Minibinder mutations against an MpsC domain protein

The target was the Na+-translocating membrane potential-generating system MpsC domain-containing protein from Thermoleophilia, possibly just one domain of it.

Target sequence: MAAMPERTTSDPHGALRAAVSTAIVQAMAKLYGRGPTKAKTYFNDEYVFTVLEGGLTPNEERLVEAGEERLVRQYRLRFQEVVAGELTSAVEQVTGRKVLTYHSQLLFHPSRLFEIFLLDGPPGA

Starting binder sequence: EDFFKGFNKMLKKILNDDGSSSSGDINDEPFEFTEEQVKELEKAAKKGAKILEKQYEEQLKKQQ

Folding the sequences together gives this model.
């Protein structure tokens, strides 16, 4: 039963997914001064999606509570475009693939951020 | 190349995640999405796929 801690299912990319989540959380913490508290990364072929929660700053949280989600969304998405290279470089370094495109989506109630990467091939290949 | 299918397949993975394949993600409990968020994600699948496709086509241009 000692082998059971390796998760009895075939999940050959689990460590890689965790590494991507960690790299993105660390990059975002550096860029915003506060990192997400929950992150999970998903692979499908050349797509990498990382879903994040808990990363809004206190100012942003107060704006969302006041109904100003559109302002917060616009700010976040623009800033991430400005600093896209830091996020894509983190993903490239962890996956060994080039990031061809990057897009972000922000949802509210509760706040959820999606970081969406299209790679030049499947991660870990 | 059908980015919409790939994007939508990924969204289904995220929405159907029950936590059975834990991986050391940061706080790797499954995400729970409201019905409104699910509808927003489904709408975004079409829009997100178009954005990625447009960016990909721009990357394929040898010159700007």
């Amino acid at each position: 039963m000692a082998a059971m801690p390796e998760r009895t299912t075939s999940d050959p990319h689990g460590a890689l997914r965790a590494a991507v989540s960690t790299a993105i959380v660390q990059a975002m913490a550096k860029l915003y001064g506060r990192g997400p508290t929950k992150a999970k990364t998903y692979f499908n072929d050349e797509y990498v999606f990382t879903v994040l929660e808990g990363g809004l700053t206190p100012n942003e949280e107060r704006l969302v509570e006041a109904g100003e989600e559109r302002l917060v969304r616009q700010y976040r998405l623009r800033f991430q475009e400005v600093v896209a290279g830091e996020l894509t470089s983190a993903v490239e370094q962890v996956t060994g693939r080039k990031v061809l495109t990057y897009h972000s989506q922000l949802l509210f109630h509760p706040s959820r951020l999606f970081e969406i990467f299209l790679l030049d091939g499947p991660p870990g290949a | 190349e059908d980015f919409f299918k790939g994007f939508n397949k990924m969204l289904k993975k995220i929405l159907n995640d029950d936590g059975s394949s834990s991986s050391g993600d940061i706080n790797d409990e499954p995400f729970e999405f409201t019905e409104e968020q699910v509808k927003e994600l489904e709408k975004a699948a079409k829009k997100g796929a178009k954005i990625l496709e447009k960016q990909y086509e721009e990357q394929l241009k040898k010159q700007q």

All the structures and changes in binding described here were computed, not measured.

1. The first candidate combined E to D at position 32, Q to W at 37 and Y to H at 56. The binder's loop residue E32 had hydrogen-bonded through its backbone to target R112. In helix 2, Q37 had rested on target L107 and bonded to the backbone of F108 and P110, while Y56 lay against L100. This variant was predicted to perform worse than the starting design, which stayed the working design. No reliable pose emerged. Tryptophan probably could not reproduce glutamine's hydrogen bonds, but any of the mutations could have been responsible.

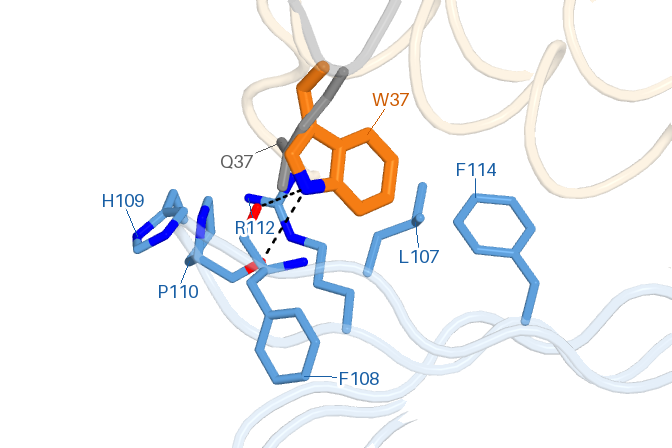
Q to W at binder position 37 near target L107, F108 and P110, with the old side chain gray, the new one orange and target residues blue. The close-ups each come from a single predicted structure, whose polar contacts are dashed; the text follows the consensus of the predictions, so the two can differ.

2. Next came F to R at position 33, a loop site where the ring had leaned on target R112 and F114. Against the target, this variant performed worse in the prediction and was dropped. It could not be placed with confidence. The likely problem was trading a hydrophobic contact for a positive charge beside the target's own arginine.

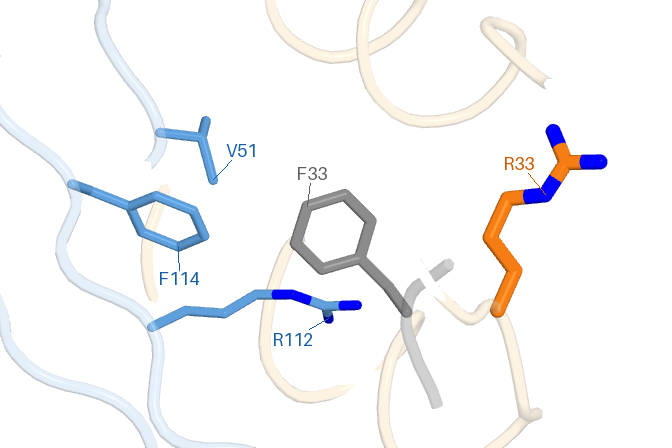
F to R at binder position 33, with target V51, R112 and F114.

3. This candidate carried I to N at position 26, F to E at 31 and L to W at 41. In the loop, I26 had touched target V25 and paired backbones with A39, and F31 had nestled among target K38, K40, V51, L52, E53 and R112. L41, in helix 2, had covered target L107 and F114. According to the prediction, the variant bound worse than the working design, and it was discarded without a dependable pose. A charge in place of the ring or extra bulk at 41 could each have disrupted packing.

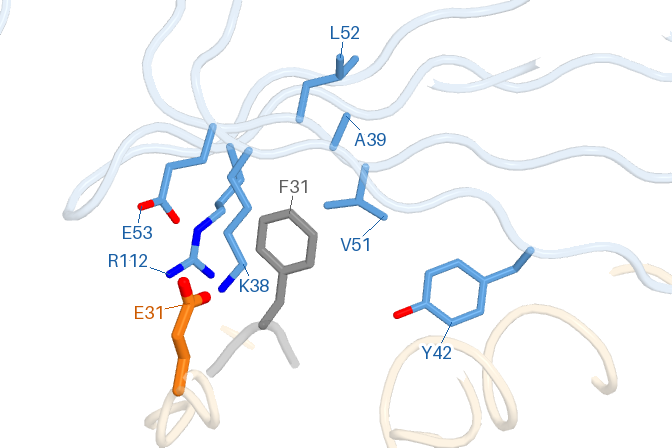
F to E at binder position 31, with target K38, V51, L52, E53 and R112.

4. The binder was altered by I to G at position 26, removing the side chain that met target V25. Its predicted grip stayed about as it was, and the working design kept I26. The glycine made no lasting contact, and a few interactions elsewhere faded, including binder D25 against target K40. The isoleucine apparently contributed little, which made its loss a less likely culprit in candidate 3.

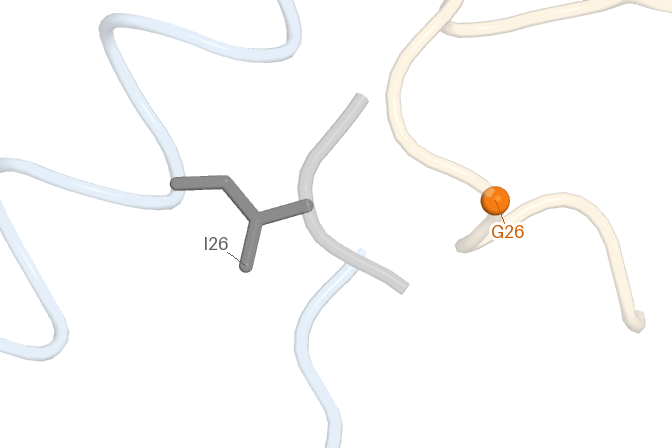
I to G at binder position 26, with no target residue near enough to draw.

5. In helix 2, L to F at position 52 replaced a leucine that had touched only target T101. Once it was introduced, the predicted interaction strengthened, and this became the working design. F52 reached target Y47, T101, Y102, H103, I116, F117 and L118, and binder F7 also settled against Y47, although backbone bonds from binder F3 and I26 were lost. The larger, flat ring probably filled a largely hydrophobic patch on the target's strands that leucine had left uncovered.

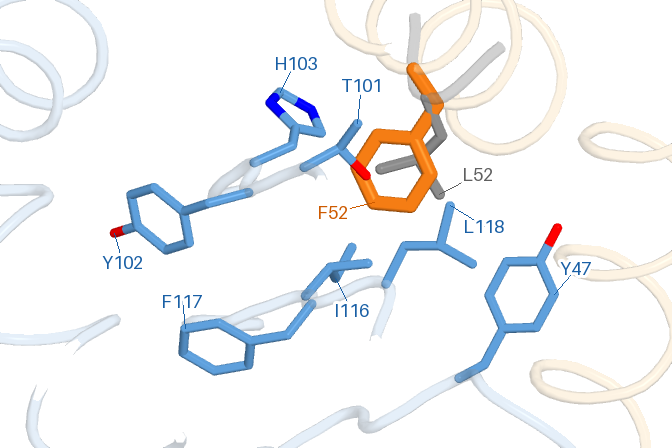
L to F at binder position 52, with target Y47, T101, H103, I116 and L118.

6. A to G at position 44 took away a methyl group in helix 2 that had sat against target Q105. The variant was predicted to perform better than the working design and replaced it. G44 only grazed Q105, but the backbone of binder E40 gained a hydrogen bond to that residue. Glycine usually costs a helix some stability, so the benefit may have come from making room for Q105 to reach the backbone.

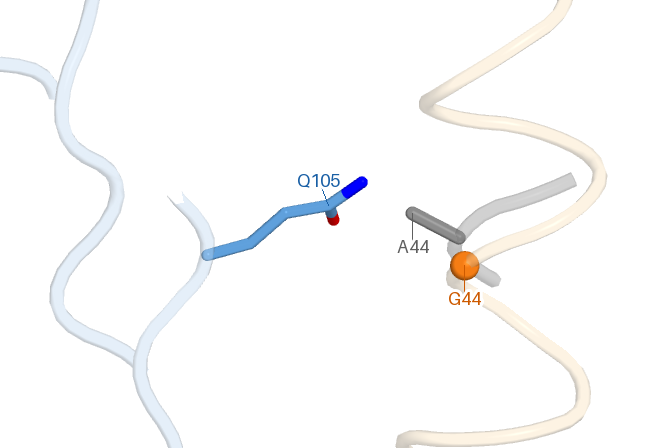
A to G at binder position 44, with target Q105.

7. This candidate combined D to W at position 28, P to Q at 30 and L to E at 41. In the loop, D28 had made a backbone hydrogen bond to target K40, and P30 had brushed K38, K40 and Y42. L41 still covered target L107 and F114. In the prediction, the variant performed far worse than the working design and was dropped. Its pose was uncertain. Burying a carboxylate against hydrophobic residues was a plausible cause, though the loop mutations could also have mattered.

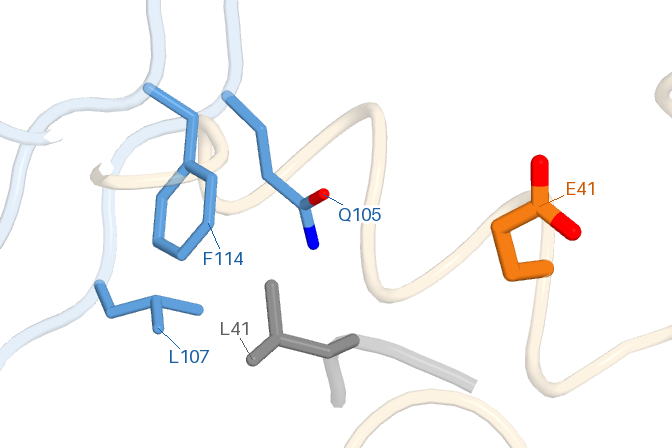
L to E at binder position 41, with target Q105, L107 and F114.

8. G to I at position 6 added a branched side chain in helix 1, where glycine had scarcely reached target Y47. According to the prediction, this variant bound worse, so G6 stayed. Binder I6 and F3 both now lay against Y47, but F7 and M10 lost their contacts with it. The added bulk seemed to displace neighbors that had served that tyrosine better.

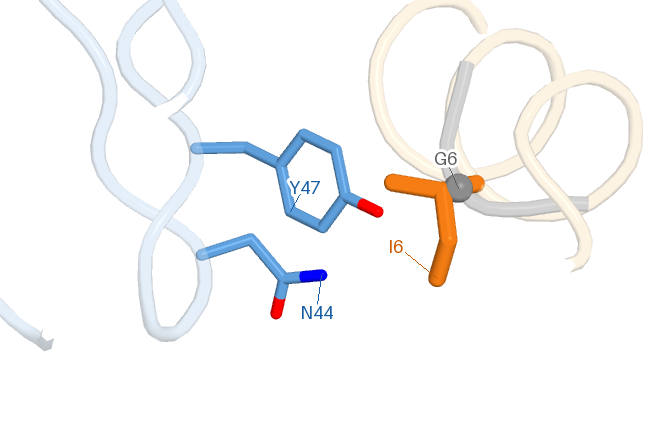
G to I at binder position 6, with target N44 and Y47.

9. The binder was altered by E to N at position 1, E to D at 29 and Q to H at 55. E1 had no stable contact, and loop residue E29 had a backbone hydrogen bond to target K38. Q55, in helix 2, had lain on target T101 and bonded to the Y102 backbone. The predicted grip loosened, and none of these was kept. N1 stayed free, D29 only skimmed K38 and K40, and H55 bonded to T101 instead of Y102. Binder Q59 also lost its bond to target L100, and F31 its contact with K40. These losses may have added up, but no single mutation could be blamed.

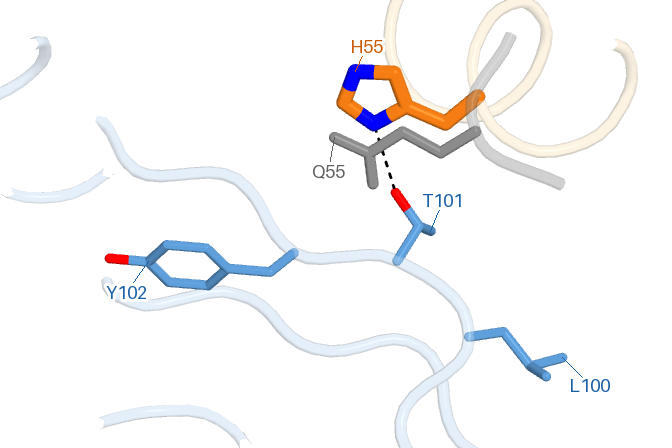
Q to H at binder position 55, with target L100, T101 and Y102.

10. E to N at position 32 removed the charge from the loop residue whose backbone bonded to target R112. With it introduced, the predicted interaction persisted almost unaltered, and the working design kept E32. N32 made the same bond, as one would expect of a main-chain contact. Binder Q37 gained a bond to R112 and D25 engaged target S21 and K40, while F31 lost part of its packing, so the shifts may have canceled out.

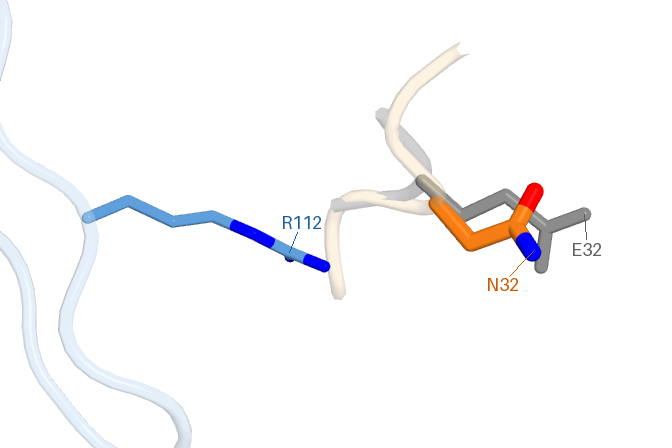
E to N at binder position 32, with target R112.

11. E to D at position 53 shortened a helix 2 residue that had no regular contact with the target. This variant was predicted to perform far worse than the working design and was discarded. D53 made no contact either. Binder E40 lost its hold on target Q105 and L107, and F7 left Y47, while F3 and D25 gained contacts. Aspartate favors helices less than glutamate does and may have unsettled helix 2, but the contacts did not explain so large a drop.

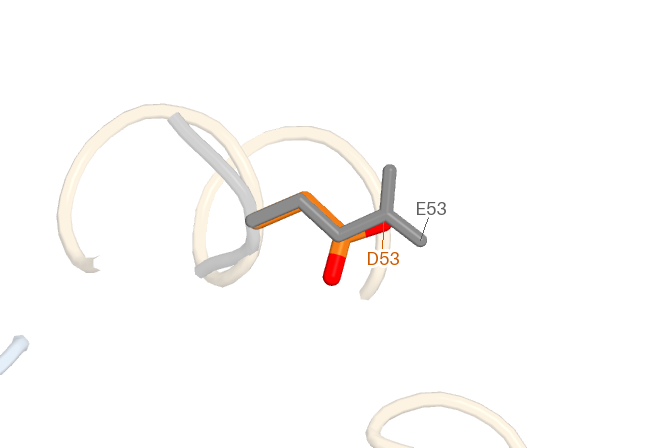
E to D at binder position 53, with no target residue near enough to draw.

12. S to G at position 23 changed a loop serine that had lightly touched target G14, A15, R17 and A18. The variant performed on par with the working design in the prediction and was not adopted. G23 remained at the fringe of G14 and R17, and binder D25 picked up target K40. The serine's hydroxyl was apparently dispensable.

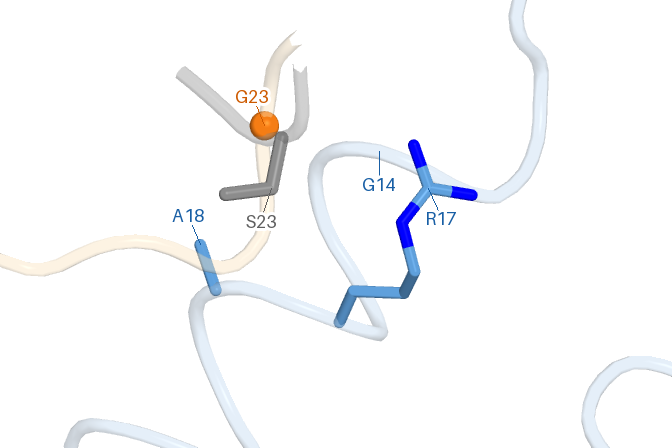
S to G at binder position 23, with target G14, R17 and A18.

13. Near the end of helix 2, Q to H at position 59 replaced a glutamine that had bonded to the backbone of target L100. According to the prediction, this variant bound much like the working design, which kept Q59. The histidine rested on L100 instead, so ring packing may have made up for the lost hydrogen bond.

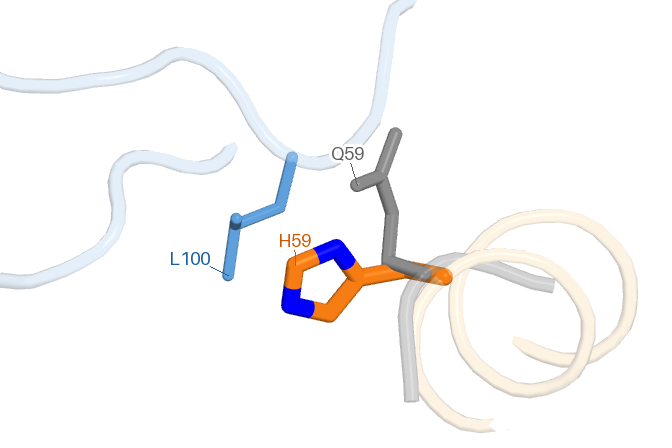
Q to H at binder position 59, with target L100.

14. The binder was altered by D to S at position 25, a loop residue that had sat against target A18. Its predicted grip was about the same, and the working design did not change. S25 lay against target K40 instead. One modest contact had replaced another, suggesting that the negative charge was not needed.

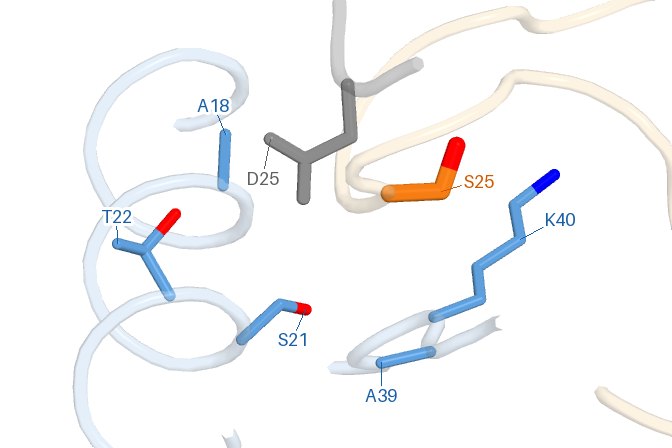
D to S at binder position 25, with target A18, S21, A39 and K40.

15. D to N at position 28 neutralized the loop residue whose backbone bonded to target K40. Once it was introduced, the predicted interaction remained much as before, and D28 was retained. N28 hardly touched K40, but binder D25 moved against that lysine and perhaps compensated.

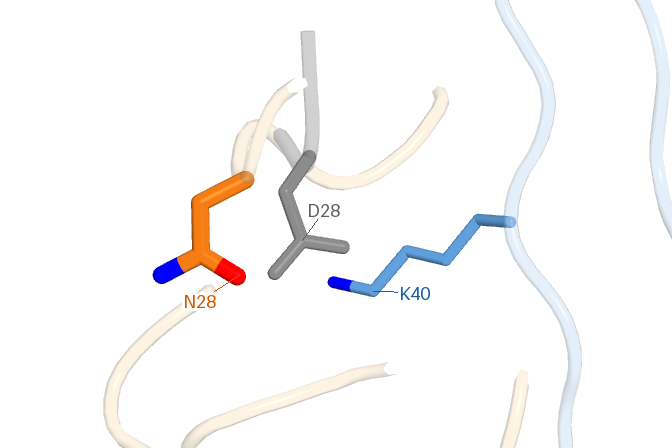
D to N at binder position 28, with target K40.

16. This candidate carried M to Q at position 10, N to D at 27 and F to L at 52. M10, in helix 1, had lain among target Y42, F43, N44, Y47 and F49. Loop residue N27 had touched target K38 and bonded to the T37 backbone, and F52 had filled the patch around Y47 and I116. The variant was predicted to perform far worse than the working design and was dropped. No trustworthy pose was found. Restoring leucine presumably gave back the gain of candidate 5, and a polar glutamine seemed ill suited to the aromatic surface, but the effects could not be separated.

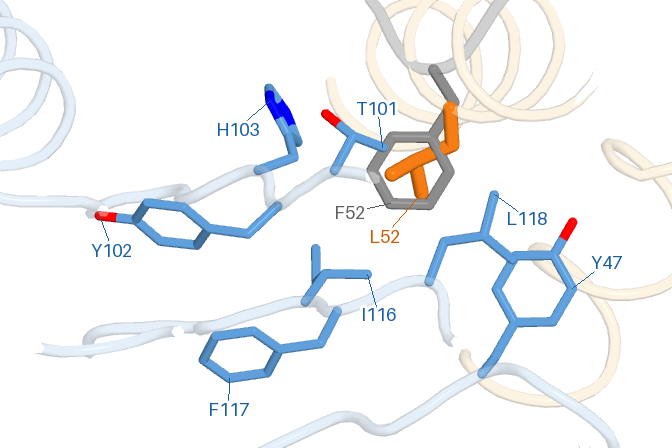
F to L at binder position 52, with target Y47, T101, H103, I116 and L118.

17. Here E to M at position 1 joined S to G at 23 and D to S at 25. E1 had been free of the target, while in the loop S23 had skimmed the target helix from G14 to A18 and D25 had rested on A18. In the prediction, the variant performed better and became the working design. M1 made no lasting contact. G23 paired backbones with target T41 and bonded to target S21. S25 lay against target S21 and A39, bonding to the A39 backbone through both main chain and side chain. The binder's own S21 gained a backbone bond to target K40, and K13 settled on Y42. Neither loop mutation had helped alone, so together they may have let the loop fit along the target's strand, though a role for M1 could not be excluded.

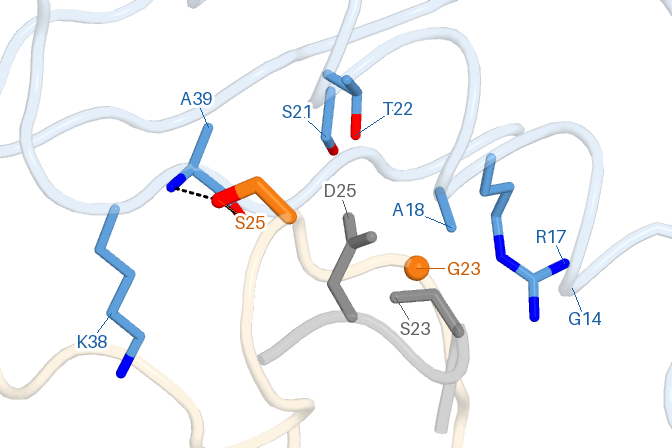
S to G at binder position 23 and D to S at 25, with target R17, A18, S21 and A39.

18. This candidate combined M to G at position 10, S to R at 21 and F to K at 31. M10 had covered target Y42, Y47, F49 and their neighbors, binder S21 had bonded to target K40, and F31 had sat between target K38, V51 and R112. According to the prediction, the variant bound far worse, and it was discarded. G10, R21 and K31 made only glancing contacts, and G23 lost its new bonds, although binder G24 gained others. Losing two hydrophobic anchors while adding positive charges near the target's lysines and arginines was the likely cause, with each mutation's share unknown.

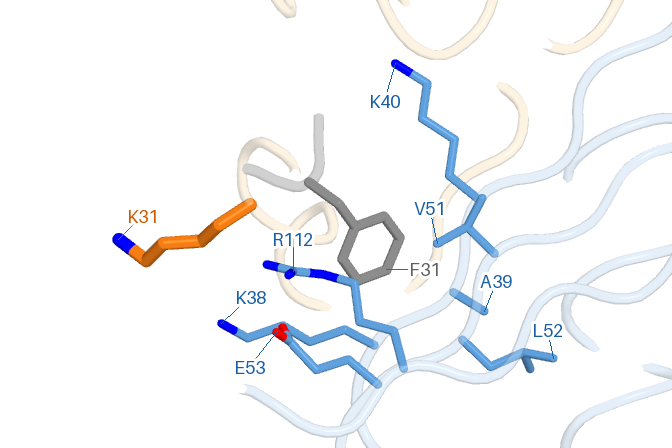
F to K at binder position 31, with target K38, K40, V51, E53 and R112.

The best design overall was candidate 17, with M1, G23, S25, G44 and F52. It was predicted to bind far better than the starting design, with a confidently modelled interface.

Final binder sequence: MDFFKGFNKMLKKILNDDGSSSGGSINDEPFEFTEEQVKELEKGAKKGAKIFEKQYEEQLKKQQ

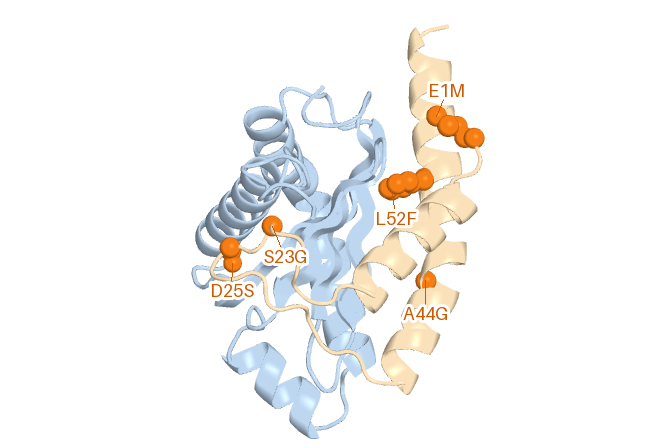
The final complex, with the target pale blue, the binder pale orange and side chains that differ from the start as orange spheres.

Overall, the predictions favored hydrophobic cover of the target's strands. The clearest cases were phenylalanine at binder position 52, over target Y47 and I116, and at 33, beside R112 and F114. Binder F7, M10 and I14 covered the area around target Y42 and F49, F31 lay by V51, and L41 lay on L107 and F114, although none of these was mutated alone.

The models also favored glycine at binder positions 6 and 44, and G23 with S25 for backbone pairing to target T41 and A39. Binder D17 supplied a salt bridge to target K40, and Q37 and Q55 bonded to the target's backbone. Positions 26, 28, 32 and 59 tolerated the single swaps tried. The predictions argued against charged or polar residues at the hydrophobic anchors, added bulk at position 6, and aspartate at 53, even though that position made no steady contact with the target.